Mutating a minibinder against an archaeal PIN domain protein

The target was a PIN domain-containing protein from Archaea.

Target sequence: MYLLDASAIINLIKNKKLEAFENASTTDLALYECLNAVWKEAFLLKRLKEETALKLAGSIAKIFSSIEAYSITGFEGEALNLALKEGITVYDAVYLYIAIRNGFTLVTDDEKLKDIASKYIKAMRSAEVP

Starting minibinder sequence: MREEEREELREIFRRLRSSGSGSSSVESKARLRVIYVIIDNPDLSIEELYVKIKKTYEEVMKEFQ

Predicted complex (target, then binder):
């Protein structure tokens, strides 16, 4: 079972590796991070027209409707403790803690998070998902 | 789109999400097919997507019976 972060979700969609979603989950945080990535492409980098960005966000939201999105509610202290221990952001620690707690393979294209996660659980890049 | 259709779409998605850990191979297959419908049809209205998603979901569920 895979746990996908926002980088993995975006790259799996871009590369049409949709089979990864068959047995995948994510976090509630990942939706916000995906939407922010689309906003960066449209507003900061000016690579997307507003209409295209809104269509992409709609597609992302519908994919999130189809997969389990875990919440850190009830485990906020554990996530913060992990962030402090590893010297990572709380945002990264949310993914890491959920993957550890559930025994999931973390899929991320963030090299730092992947390296840290490998101390606890299986971690891979989106290109490595079969 | 009628409220009844909207509720049906919400229920389909809820069933797809609740199988997220691979607890049901039927819903997992339906999830993948529904995701293909979503990705392959970025310009469809919600009404057109509902029709395609419902059809796809029902076909996969029927295939497994």

Every structure and every effect on binding described here came from computation, and none was measured in an experiment.

The first design carried I46D in the binder's third helix, where the isoleucine had no steady contact with the target. The mutation was predicted to improve binding, and this design became the parent, the best so far and the base for further mutations. D46 formed a salt bridge with target K62, which probably outweighed the loss of packing between binder D43 and target K55.

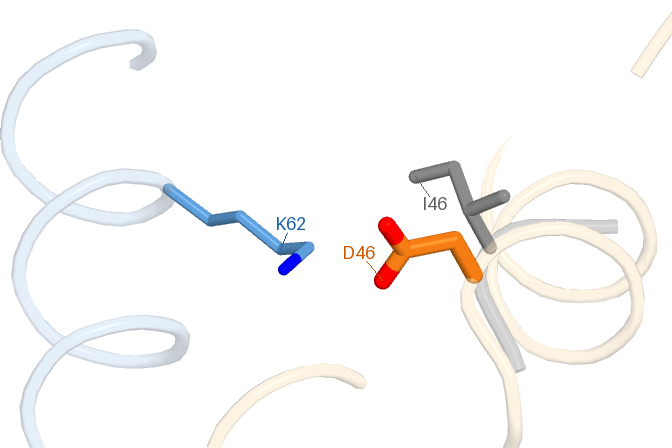
I46D beside target K62, with the old side chain in gray, the new one in orange and the target in blue. Each close-up shows one of several predicted models, with close polar atoms joined by dashes; the text counts only contacts that most of the models share.

I35V shortened a second-helix residue that lay against target L18, F21, I63 and S66. It was predicted to be severely damaging, and the parent was kept. No reliable bound arrangement emerged. Valine is only one carbon smaller, which suggests that this largely hydrophobic patch needed the full reach of isoleucine.

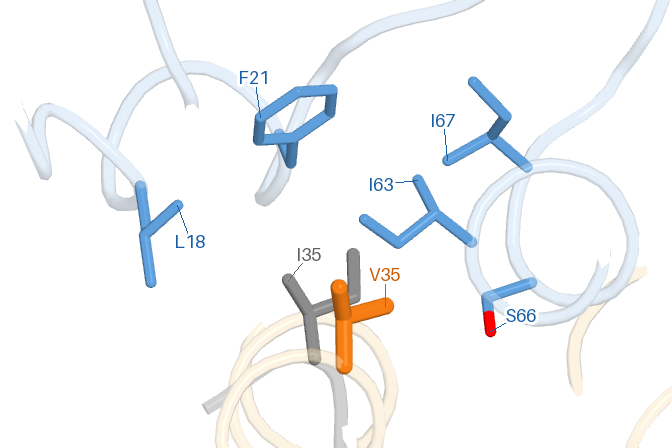
I35V laid onto the parent's pose, with target L18, F21, I63, S66 and I67.

In the first helix, L16N replaced a leucine that rested on target S66. The design was expected to be a much weaker binder and was dropped. It could not be placed on the target with confidence. The S66 contact hardly explains so large an effect, but asparagine is polar and a poor helix former, so the binder's own fold may have suffered.

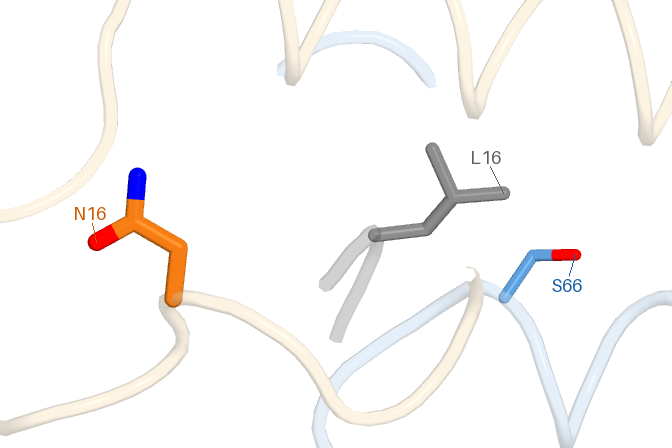
L16N superimposed on the parent, near target S66.

R17E/R31L/I39V changed three interface residues together. Binder R17 had hydrogen bonded to the backbone of target S65, and binder R31 to that of target E22 and S66, with both also touching target S66 and I67. Binder I39 had contacted target I13, L18 and I63. The combination was predicted to impair binding greatly and was discarded, having given no trustworthy complex. Losing the arginines' hydrogen bonds is a plausible cause, although no single mutation could be blamed.

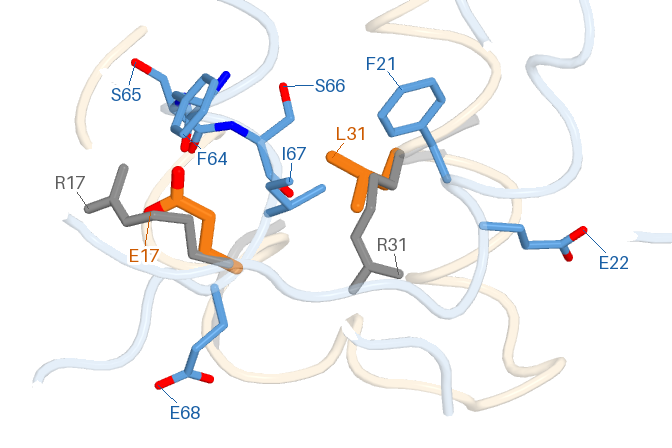
R31L and R17E on the parent's pose, with target F21, E22 and F64 through E68.

L32P altered a second-helix leucine that touched target L18, E19 and E22. This mutation was predicted to be advantageous and was carried forward. Proline kept the same partners while its neighbors adjusted. Binder K29 gained a salt bridge with target E22, and binder R31 both packed against target F21 and hydrogen bonded to its backbone. Meanwhile, binder I35 lost contact with target L18 and S66, and binder Y36 lost its hydrogen bond to target E19. Proline usually strains a helix, but here its compact ring may have let the helix settle more favorably.

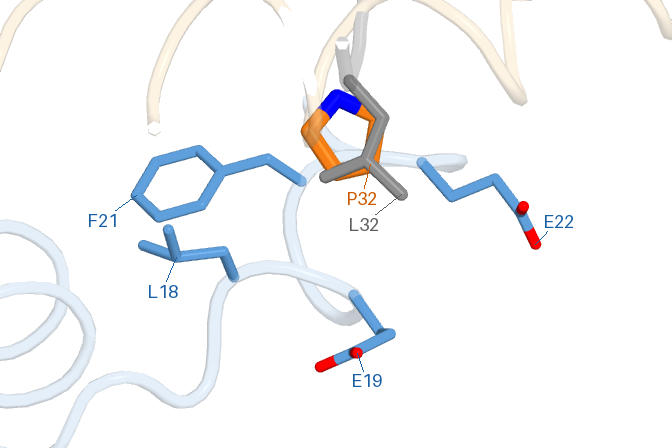
L32P with target L18, E19, F21 and E22.

P32I then put isoleucine in place of that proline, facing target L18, E19 and E22. A far weaker binder was expected, so the proline stayed. I32 no longer reached target L18, binder R31 stopped packing against target F21, and binder Y50 left target K62. Contacts gained by binder I35 with target L18 and by binder Y36 with target E19 did not compensate. The branched side chain perhaps undid the fit that proline allowed.

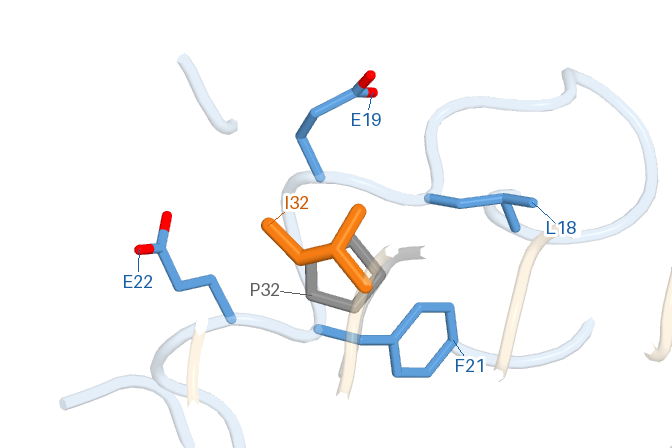
P32I with target L18, E19, F21 and E22.

L49V trimmed a third-helix leucine that leaned on target K62. Binding was predicted to improve, making this design the new parent. V49 still touched the lysine, and binder D46 now packed against it as well as pairing with its charge. The smaller side chain may have made room for that closer approach.

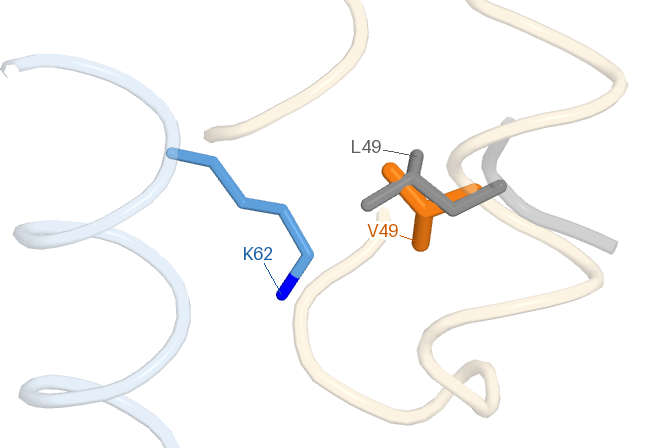
L49V next to target K62.

R31G removed the side chain that hydrogen bonded to the target backbone at F21, E22 and S66 and lay against F21 and S66. It was predicted to be highly damaging and was not kept. The complex could not be modelled with confidence. Glycine offers nothing to replace those interactions, and it may also have loosened the helix.

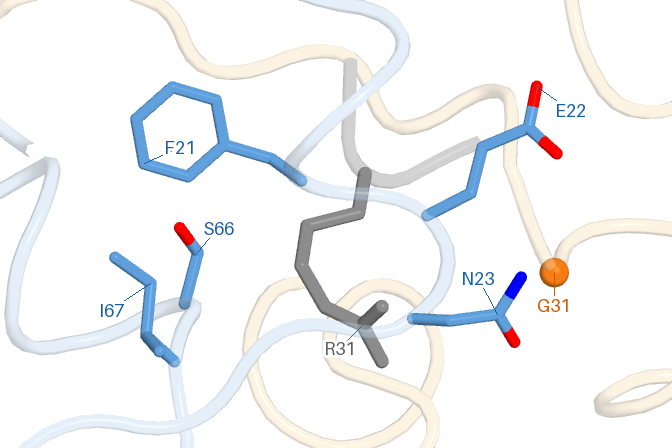
R31G overlaid on the parent, with target F21, E22, N23, S66 and I67.

P32L restored the original leucine where proline met target L18, E19 and E22. The reversion was predicted to impair binding sharply, and the parent stood. Leucine touched the same residues, but binder R31 lost its packing and hydrogen bond with target F21, and binder F13 lost target S66. With either leucine or isoleucine here, R31 failed to pack against F21, so proline's benefit probably came through its neighbor.

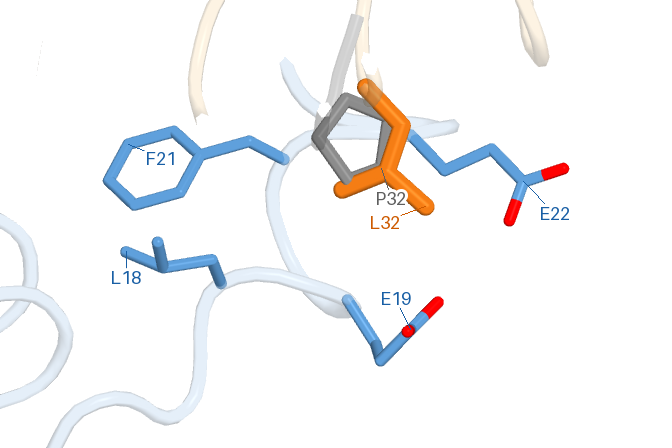
P32L with target L18, E19, F21 and E22.

R31D reversed the charge of the arginine bonded to the backbone of target F21, E22 and S66. This design was expected to be a much weaker binder and was set aside. No dependable binding mode was found. Aspartate is short and cannot donate the same hydrogen bonds, so it was probably a poor match for backbone carbonyl oxygens.

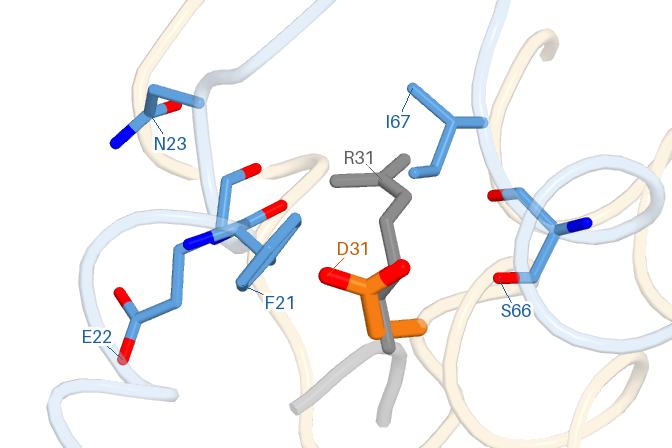
R31D on the parent's pose, with target F21, E22, N23, S66 and I67.

S28D changed a second-helix serine that only grazed target E22 and N23. It was predicted to be tolerated, with binding about the same, and the parent was retained. D28 just brushed target E22, apparently too peripheral for its charge to matter much.

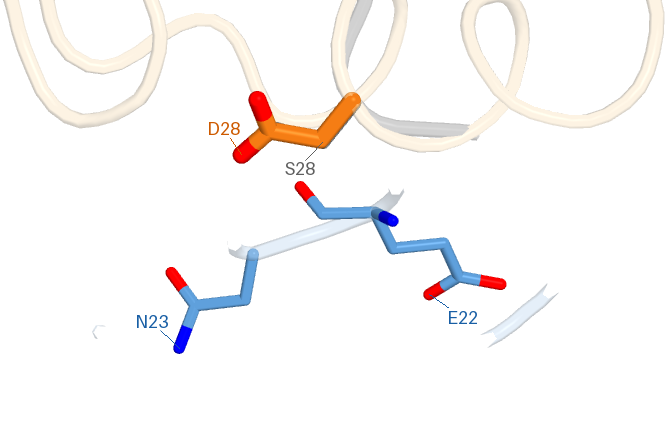
S28D near target E22 and N23.

R31Q offered a neutral hydrogen bond donor in place of the arginine that engaged target F21, E22 and S66. The mutation was predicted to be very damaging and was rejected, with the binder's placement left uncertain. Taken with the glycine and aspartate results, this suggests that the site needed arginine's length and its broad, positively charged tip.

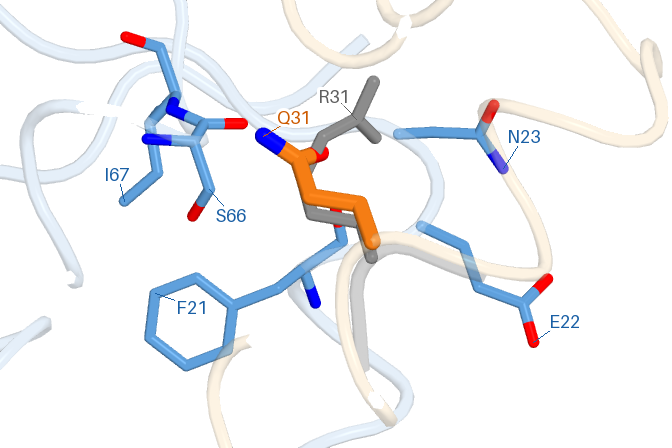
R31Q superimposed on the parent, with target F21, E22, N23, S66 and I67.

S28T added a methyl group to the serine at the fringe of target E22 and N23. It was predicted to impair binding severely, so the serine remained. No reliable complex was obtained, and the parent's faint contacts do not explain why. Since aspartate was tolerated, threonine's branching close to the backbone may have disturbed the helix.

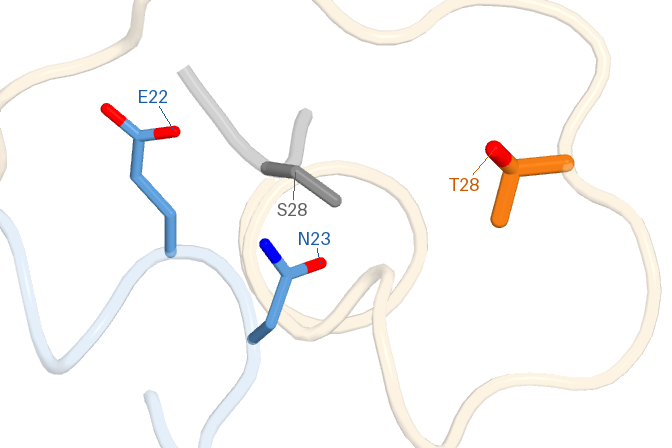
S28T laid onto the parent's pose, near target E22 and N23.

S21R/V26A/P42M changed a loop serine and a second-helix valine, neither in steady contact with the target, along with a loop proline that skimmed target K55. Together they were predicted to improve binding, and all three entered the parent. M42 packed against target K55 and L56, R21 lightly touched target M1, and A26 made no lasting contact. Binder K29 also gained packing with target E22, while binder I39 lost target K16. Methionine's longer nonpolar reach is a plausible explanation, but it was never tested alone.

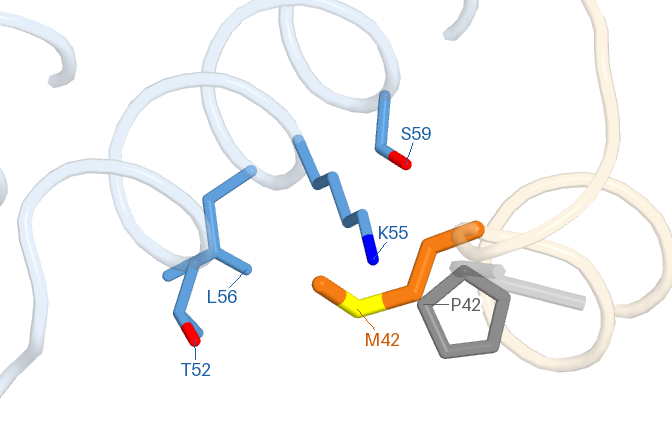
P42M with target T52, K55, L56 and S59.

G20N gave a side chain to a loop glycine in marginal contact with target M1, E22 and N23. Predicted binding was essentially unchanged, and the mutation was not adopted. N20 lay against target M1 and hydrogen bonded to the backbone of target A24. Binder R21 also gained a salt bridge with target E68, and binder I39 reached target I63. The cost of ordering a flexible loop may have offset these additions.

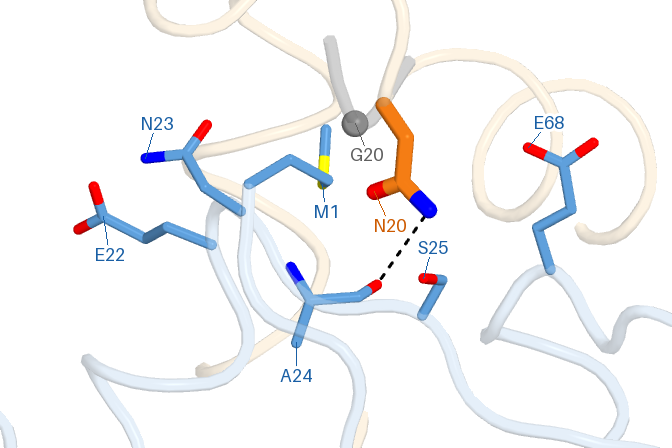
G20N with target M1, E22, N23, A24, S25 and E68.

I38R placed a charge in the second helix, where isoleucine sat against target S59, K62 and I63. The design was expected to be a far weaker binder and was dropped. It yielded no convincing bound structure. Arginine probably disrupted the nonpolar packing and brought positive charge too near target K62.

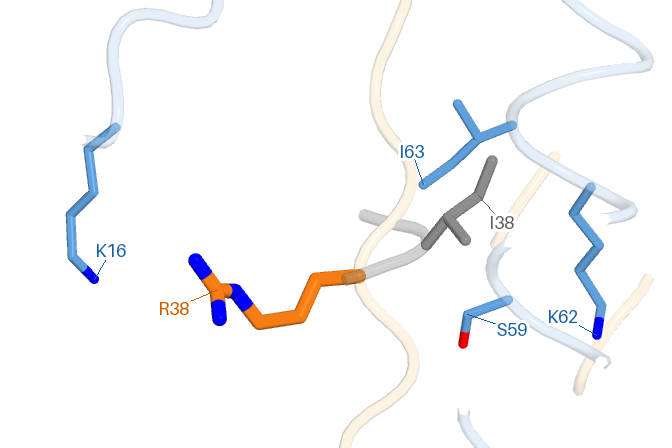
I38R overlaid on the parent, with target K16, S59, K62 and I63.

The best design overall carried S21R/V26A/L32P/P42M/I46D/L49V. It was expected to be a much stronger binder than the starting design, and its interface was modelled with confidence.

Final sequence: MREEEREELREIFRRLRSSGRGSSSAESKARPRVIYVIIDNMDLSDEEVYVKIKKTYEEVMKEFQ

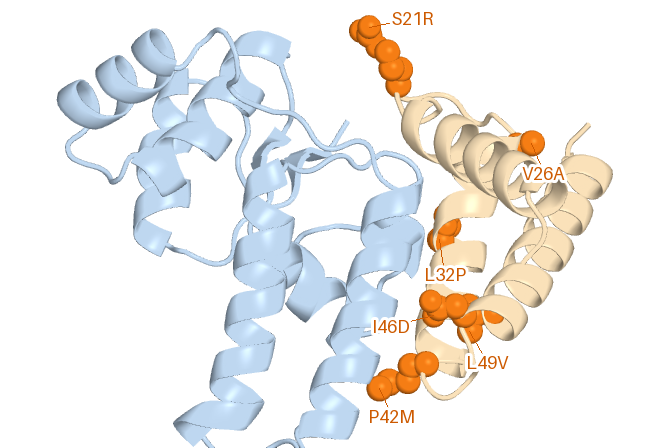
The whole final complex, with the target in pale blue, the binder in pale orange and the side chains that differ from the start as orange spheres.

Against this target, the predictions favored a binder whose second helix laid I35, Y36, I38 and I39 over the hydrophobic surface of target I13, L18, F21 and I63. They favored arginine at binder position 31 to hydrogen bond with the target backbone, and proline over leucine or isoleucine at 32. Binder F13, L16 and R17 covered target S65 through I67, although of these only L16 was mutated alone. Around target K62, the preferred binder residues were an acidic D46 and a compact V49. Binder K29 and D43 supplied opposite charges to target E22 and K55, and a long nonpolar residue at binder position 42 may have helped. The binder changes to avoid, by these predictions, were replacing R31 or P32, shortening I35, putting positive charge at 38, and introducing asparagine at 16 or threonine at 28.